The target is a 2Fe-2S ferredoxin: MIPQTVKVIFIINDTEEKMVDAQIGLSLLEVAHHNKIDLEGACEGSLACSTCHVIVDPGWYKKLPLPVEEEEDMLDLAFGLTNTSRLGCQIIITEELDGLIVKLPIATRNVSLL

The starting binder is a nanobody: EVQLVESGGGVVQPGGSLRLSCAASGFTSSRYTDAWYRQAAGIERELIASIIPTGNTYYVDSVKGRFTISRDNSENTMYLQMNSLRAEDTGLYYCARWDLTPRGRLYWGQGTLVTVSS

Predicted complex (target, then binder):
């Protein structure tokens, strides 16, 4: 059986964006790594860090399940937090997310370490 | 100082067409995700179409094939061409611009009313 995919758009920096095929059931962090997109995941999705911080397109943010308290607490530690910020390890790709747009925050080495 | 101003709304019969415009001013960066949202009475404002910096577009199923988002960067204007309009398309239409710079945020226009009725 061929895995079902949807399109996800990563806005990486001022000049670069990538549209990728995202396998349903993967986290956004896993999708980024599979496509060599430089999204950190220092705690490997354990909610012990905020390095997989992404900024979700506001129209798409409303379509995501609400973050649990543990994610919200970890997000409060993220540099450049916005009203539509999520942790990429907590966004699970579903059929409804075809066309999802996220932006990577600008990070330096010092900003992204715990 | 940044501003988005919609225009082109009005009353149209079912099956008709309208073209909405959104003039942007005061923006200093060059990369945006531009979008149109729609709000029907008693319903939350919903994304219906968007265009990313490379020109790729997204549409919700209810407007796909009938609506076309476009952008003219030299005029700082985005458009929504609405064809084959239906009664359920009636509502307030807002343009929005998501400034993709690190300090950028989502900006909204004031809304323009589209009424589809005979």
């Amino acid at each position: 059986m061929i895995p079902q995919t949807v399109k996800v758009i990563f806005i990486i920096n001022d000049t670069e964006e990538k549209m990728v095929d995202a396998q349903i059931g993967l986290s956004l962090l896993e999708v980024a790594h599979h496509n060599k997109i430089d999204l950190e995941g220092a705690c490997e999705g354990s909610l012990a860090c905020s390095t997989c911080h992404v900024i979700v397109d506001p129209g798409w943010y409303k379509k995501l399940p609400l973050p649990v308290e543990e994610e919200e607490d970890m997000l409060d530690l993220a540099f450049g937090l916005t009203n539509t910020s999520r942790l990429g390890c907590q966004i699970i790709i579903t059929e409804e997310l075809d066309g999802l747009i996220v932006k990577l925050p600008i990070a330096t080495r010092n900003v992204s370490l715990l | 100082e940044v501003q988005l101003v919609e225009s082109g709304g009005g009353v149209v019969q079912p099956g008709g067409s309208l073209r909405l415009s959104c003039a942007a001013s005061g923006f200093t960066s060059s990369r945006y995700t531009d979008a149109w949202y729609r709000q029907a009475a008693g319903i939350e404002r919903e994304l219906i179409a968007s265009i990313i910096p490379t020109g790729n577009t997204y549409y919700v199923d209810s407007v796909k094939g009938r609506f076309t988002i476009s952008r003219d960067n030299s005029e700082n204007t985005m458009y929504l061409q609405m064809n084959s309009l239906r009664a359920e398309d009636t509502g307030l239409y807002y343009c929005a611009r998501w400034d993709l710079t690190p300090r950028g945020r989502l900006y909204w226009g004031q809304g323009t009313l589209v009424t589809v009725s005979s």

The site spans several target strands, a helix and nearby loops. The strands present hydrophobic Ile9, Ile11 and Met19 alongside charged Glu17 and Lys103, the helix contributes Pro58, Gly59 and Trp60, and the loops add Asp14 and Asp57. The nanobody meets this surface with its three binding loops, CDR1 to CDR3, and part of its framework.

Residues are numbered sequentially along each chain, not by an antibody scheme, and every substitution is in the binder. However plausible, all structures and binding effects here are computed, not measured. Each step is compared with the baseline, the best design so far.

The first step combines p.Arg31Ile and p.Ile52Met, and the result is expected to be a weaker binder. In CDR1, Arg31 forms a salt bridge with target Glu17 and hydrogen bonds to the backbone of target Asp14, while Ile52 in CDR2 rests against target Ile9 and Glu17. Isoleucine cannot replace arginine's polar contacts, a possible cause, though the variant has no reliable modelled position to confirm it.

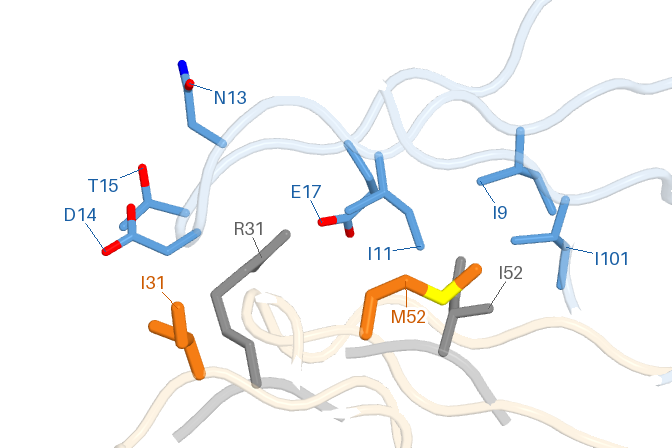
The substitutions p.Arg31Ile and p.Ile52Met near target Ile9, Asp14 and Glu17, with old side chains gray, new ones orange and target residues blue. Each close-up shows one of several predicted models, with close polar atoms joined by dashes; the description keeps to bonds found in a majority of the models.

With p.Trp98Glu, the nanobody is expected to be a much weaker binder. This CDR3 tryptophan lies across target Ile55, Asp57, Pro58 and Lys103. The new contacts are uncertain, but glutamate would remove a broad ring and bring negative charge close to the target's aspartate.

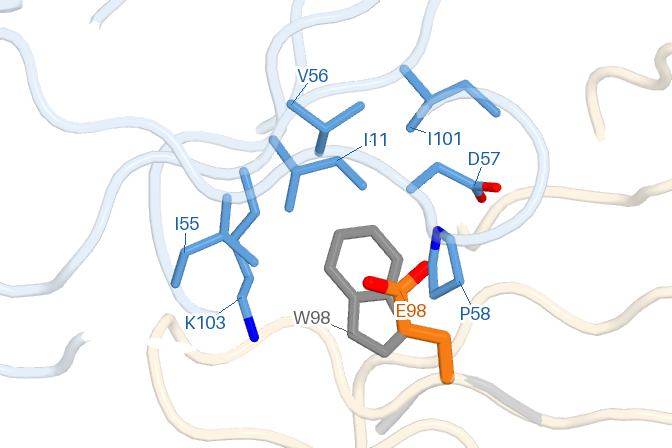
The p.Trp98Glu variant laid onto the baseline pose, beside target Ile55, Asp57, Pro58 and Lys103.

Pairing p.Arg31Tyr with p.Thr101Asp is expected to give a far weaker binder. Tyrosine cannot keep the salt bridge to target Glu17. Binder Thr101 hydrogen bonds to target Lys103 through its backbone, which aspartate could in principle also do. Without a dependable model of the complex, the blame cannot be divided.

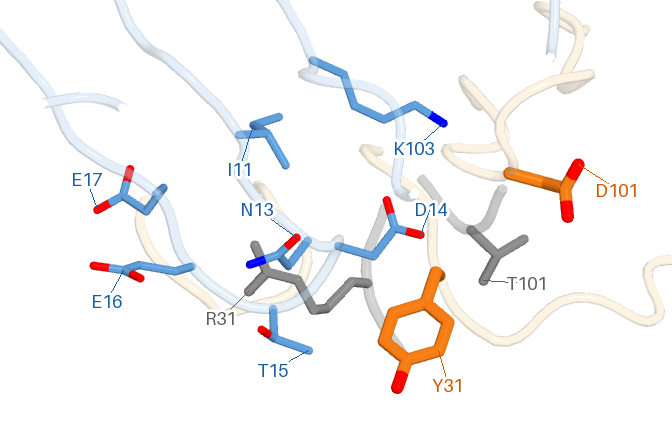
A view of p.Arg31Tyr and p.Thr101Asp with target Asp14, Glu17 and Lys103.

Next come p.Pro53Thr and p.Leu100Arg, and a much weaker binder is expected. In the baseline, Pro53 touches target Glu17 and Leu100 covers target Ile11. How the variant would dock is unclear, but losing proline may loosen CDR2, and charged arginine seems a poor partner for a hydrophobic isoleucine.

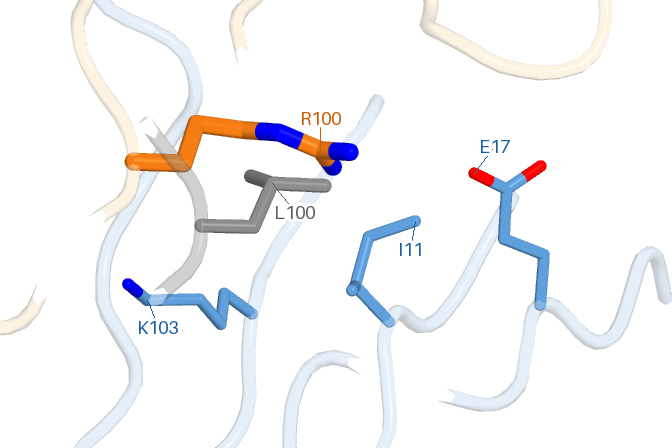
The p.Leu100Arg substitution near target Ile11, Glu17 and Lys103.

A variant carrying p.Tyr58Ile and p.Pro102Asn is expected to be a far weaker binder. Binder Tyr58 leans on target Trp60, and binder Pro102 on target Ile106. Shorter, branched isoleucine may fail to reach the tryptophan, while asparagine offers less nonpolar surface than proline. Neither idea can be checked, as no trustworthy pose emerges.

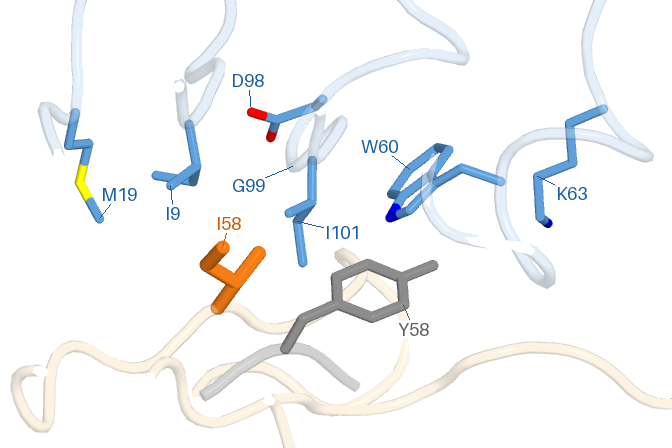
A close-up of p.Tyr58Ile with target Ile9, Met19 and Trp60.

Together, p.Tyr58His and p.Thr101Ser are expected to make a much weaker binder. The original residues contact target Trp60 and Lys103 respectively, and their replacements cannot be placed with confidence. Serine retains the backbone groups that threonine uses, so histidine's smaller, more polar ring is a reasonable suspect, though it is not tested alone.

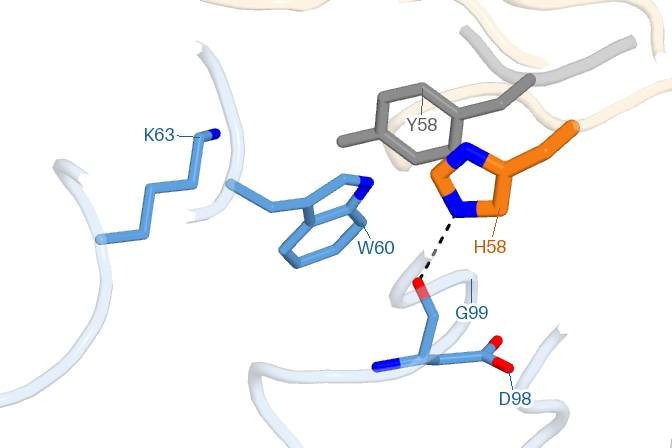
The p.Tyr58His substitution beside target Trp60, Lys63, Asp98 and Gly99.

On its own, p.Thr54His is expected to give an equally strong binder, or nearly so, and the baseline stays. Binder Thr54 hydrogen bonds to target Glu17 through both backbone and side chain. Histidine preserves that pattern and adds a bond to the backbone of target Thr15. An extra hydrogen bond need not pay, perhaps because the groups involved must first give up water.

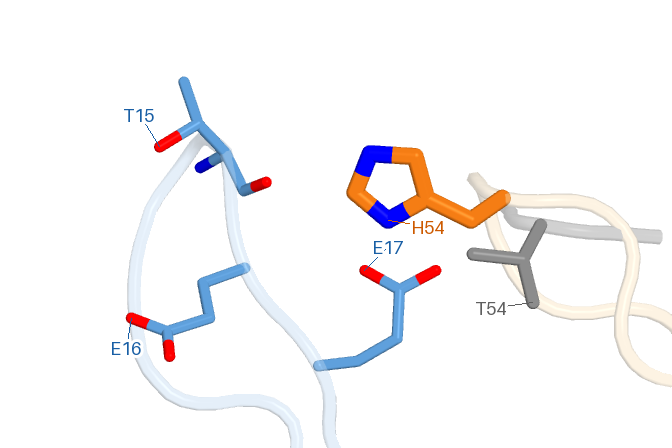
A view of p.Thr54His alongside target Thr15, Glu16 and Glu17.

After p.Asp99Tyr, the design is expected to be a far weaker binder. Binder Asp99 only grazes target Lys103, and the variant's placement is unresolved, so the contacts do not explain the drop. The aspartate might help shape CDR3, or tyrosine might be too bulky there.

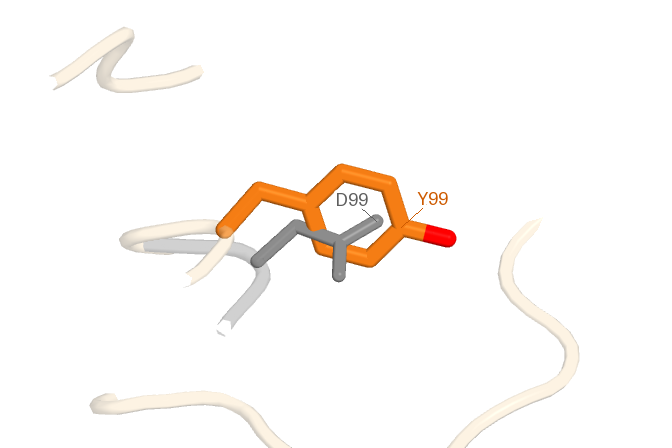
The p.Asp99Tyr variant laid onto the baseline pose, with no target residue close enough to draw.

Combining p.Arg31Lys with p.Asn56Leu is expected to yield a much weaker binder. Lysine keeps the charge but lacks the flat, branched end that arginine can present to target Asp14 and Glu17. Leucine looks compatible with target Met19, which binder Asn56 touches, yet it gives up a polar amide. No credible complex is available to show which change matters.

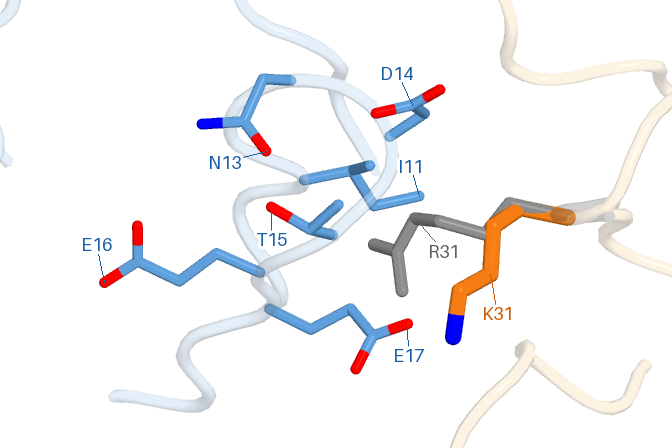
The p.Arg31Lys substitution near target Asp14, Thr15 and Glu17.

With p.Thr54Ser and p.Pro102Gly, the nanobody is expected to be a stronger binder, and both enter the baseline. Serine keeps the hydrogen bonds to target Glu17, with less packing. Glycine gives up proline's contact with target Ile106, but its backbone now hydrogen bonds to target Asp14 and Lys103.

Unlike proline, glycine has a backbone NH and considerable freedom to turn, which may let CDR3 settle differently. Elsewhere, binder Arg103 gains contact with target Gly80, while binder Trp98 leaves target Ile55. The credit belongs to the pair.

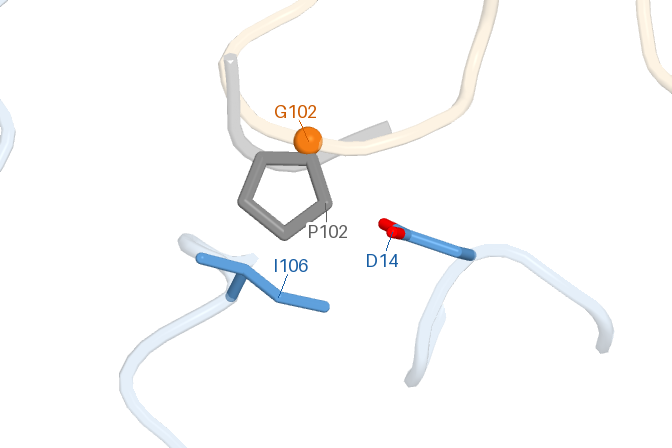
A close-up of p.Pro102Gly with target Asp14 and Ile106.

The next step brings p.Thr33Lys and p.Arg103Asn, for what is expected to be a far weaker binder. Binder Thr33 sits just within reach of target Asp57 and Ile101, and binder Arg103 lies against target Gly80 and Thr82. A long lysine may not fit where threonine does, though the new arrangement is too uncertain to tell.

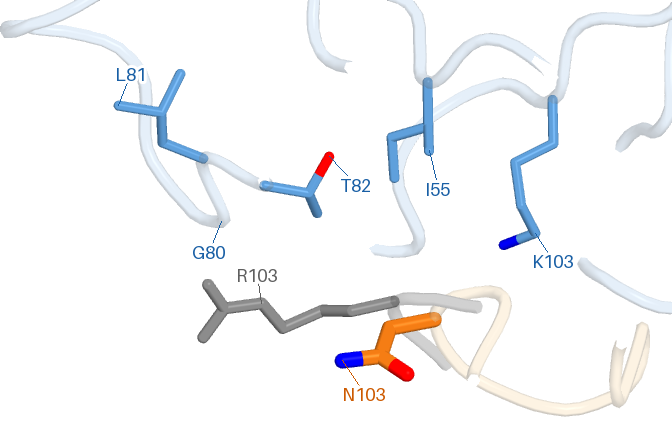
The p.Arg103Asn substitution laid onto the baseline pose, near target Gly80, Thr82 and Lys103.

The single substitution p.Thr33Val is expected to produce a stronger binder and is carried forward. Like threonine, valine only brushes target Asp57 and Ile101, so the contacts offer no explanation. Exchanging a hydroxyl for a methyl preserves the shape and may suit a partly buried position.

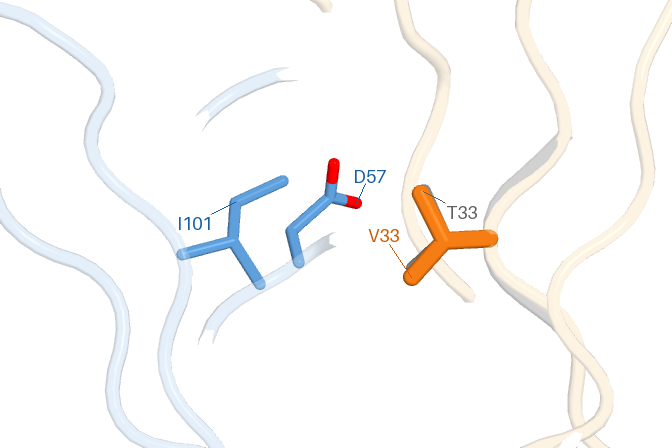
A view of p.Thr33Val beside target Asp57 and Ile101.

Introducing p.Leu106Arg is expected to leave a much weaker binder. Binder Leu106 sits against the nonpolar ring of target Pro58. Arginine's contacts cannot be established, but a long, charged side chain probably serves this small hydrophobic patch less well.

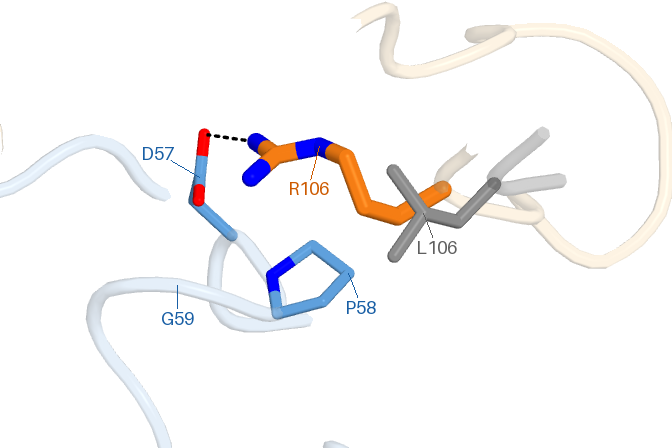
The p.Leu106Arg substitution next to target Asp57, Pro58 and Gly59.

For p.Tyr58Met with p.Trp98Val, the expectation is a far weaker binder. Both remove aromatic rings: the tyrosine meets target Trp60, and the tryptophan now spans target Val56, Asp57, Pro58 and Lys103. The variant finds no convincing pose, plausibly because too much packing surface is gone.

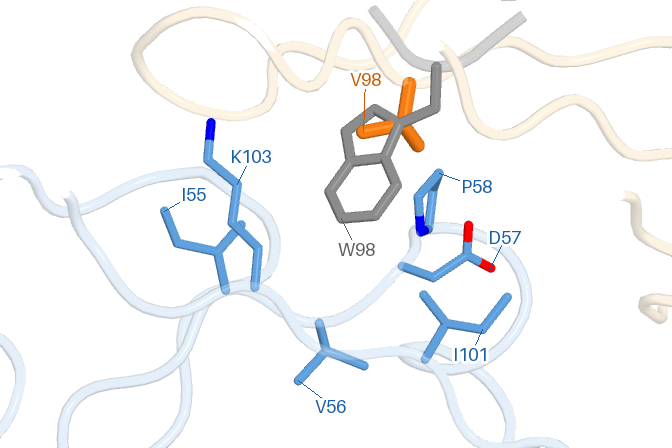
A close-up of p.Trp98Val with target Val56, Asp57, Pro58 and Lys103.

The design with p.Tyr58Phe and p.Arg103Tyr is expected to be about as strong a binder as the baseline, and neither is kept. Phenylalanine contacts target Ile9 and Gly99 instead of Trp60, while the new tyrosine retains target Gly80 but loses Thr82. This suggests that binder position 58 can spare its hydroxyl if the ring remains, although the two changes could offset each other.

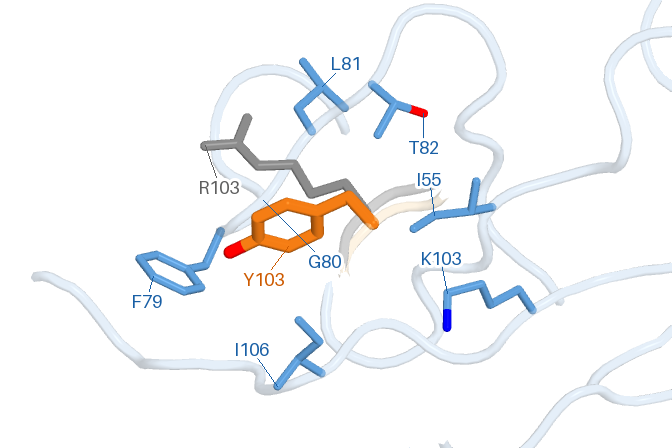
The p.Arg103Tyr substitution near target Phe79, Gly80 and Thr82.

Making p.Ile52Thr and p.Arg103Gly is expected to give a stronger binder, which becomes the baseline. Threonine trades packing against target Ile9 and Ile101 for contact and a hydrogen bond with target Glu17. Glycine gives up arginine's packing against target Gly80 and Thr82 and hardly meets the target.

The neighbours adjust too. Binder Asn56 now reaches target Ile9 and hydrogen bonds to Glu17, while binder Pro53 eases away from that glutamate. Binder Arg31 loses its salt bridge and its packing against target Asp14, but bonds to the backbone of target Thr15. Surrounding the glutamate with neutral CDR2 donors may help, as may a more flexible CDR3, but neither substitution is isolated.

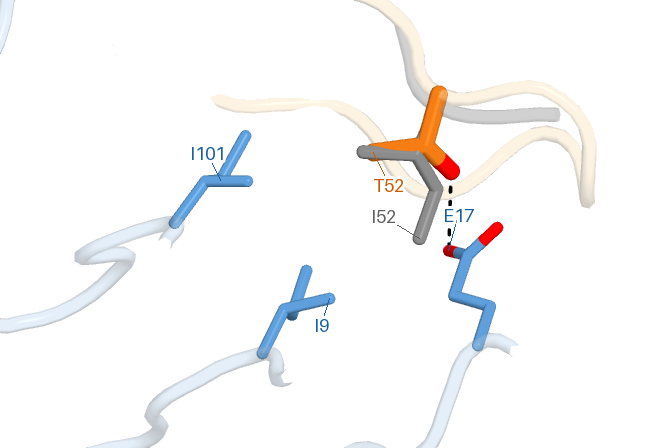
A view of p.Ile52Thr with target Ile9, Glu17 and Ile101.

With p.Trp98Leu, a much weaker binder is expected. Leucine keeps contact with target Pro58 but loses Val56, Asp57 and Lys103, and binder Leu100 also stops packing against that lysine. Hydrophobicity alone appears insufficient. As the glutamate and valine variants also suggest, this position seems to need tryptophan's breadth.

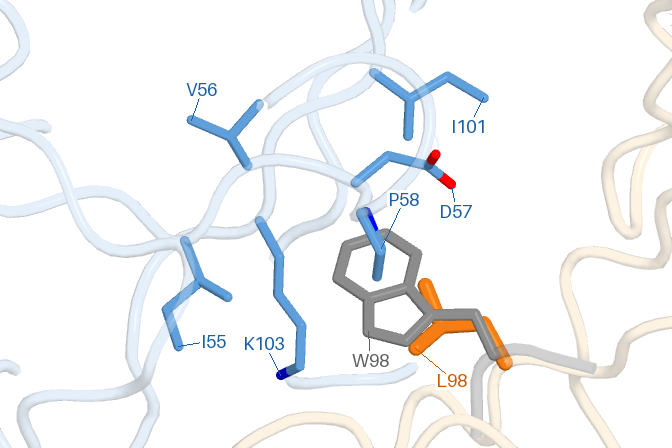
The p.Trp98Leu substitution beside target Val56, Asp57, Pro58 and Lys103.

The pair p.Leu100Asn and p.Gly103Ala is expected to make a far weaker binder. Asparagine keeps the backbone hydrogen bond to target Lys103 but loses leucine's packing against target Ile11 and Lys103, while alanine merely skims target Thr82. Hydrogen bonds from binder Arg31 to target Thr15 and from binder Gly102 to target Asp14 also disappear. New packing by binder Ser54 and Trp98 apparently cannot compensate.

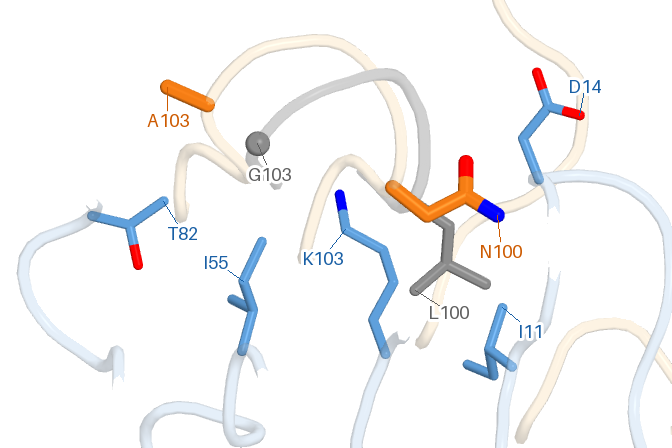
A close-up of p.Leu100Asn and p.Gly103Ala with target Ile11, Asp14, Thr82 and Lys103.

A nanobody bearing p.Pro53Asn and p.Thr101Arg is expected to be a much weaker binder. Binder Pro53 and Thr101 now make only glancing contact with target Glu17 and Asp14 respectively, and the variant cannot be positioned reliably. Direct contacts therefore explain little, and a change in loop shape is one possibility.

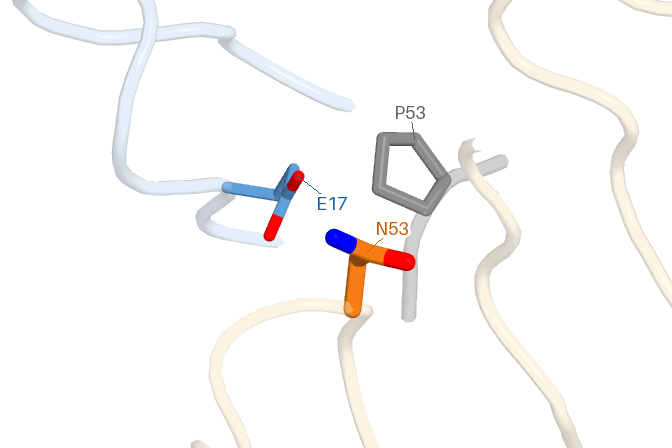
The p.Pro53Asn substitution beside target Glu17.

The best design in the series carries p.Thr33Val, p.Ile52Thr, p.Thr54Ser, p.Pro102Gly and p.Arg103Gly. Its interface is modelled with confidence, and it is expected to be a far stronger binder than the starting nanobody.

Its sequence is: EVQLVESGGGVVQPGGSLRLSCAASGFTSSRYVDAWYRQAAGIERELIASITPSGNTYYVDSVKGRFTISRDNSENTMYLQMNSLRAEDTGLYYCARWDLTGGGRLYWGQGTLVTVSS

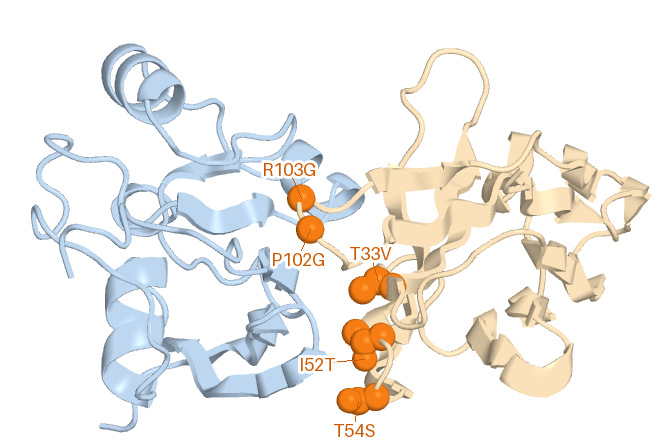
The whole final complex, with the target pale blue, the binder pale orange and side chains that differ from the start as orange spheres.

Against this target, the predictions favor a binder with hydrophobic anchors in CDR3: a broad Trp98 across target Val56 to Pro58 and Lys103, Leu100 against target Ile11 and Lys103, and Leu106 against target Pro58. Beside them, they favor glycine at binder positions 102 and 103, with the loop's backbone bonding to target Asp14 and Lys103. In CDR2, they favor small polar side chains, Thr52, Ser54 and Asn56, around target Glu17, plus tyrosine or perhaps phenylalanine at position 58. Much of this evidence comes from paired substitutions. In CDR1, valine is preferred at position 33, and every variant lacking Arg31 fares worse. Framework residues Tyr37, Arg45 and Leu47 contact the target helix but go untested.

The predictions argue against shrinking binder Trp98 or putting charged or polar side chains at the hydrophobic anchors. They also suggest leaving binder Pro53, Asp99 and Thr101 in place, since a residue that scarcely touches the target may still support those that do.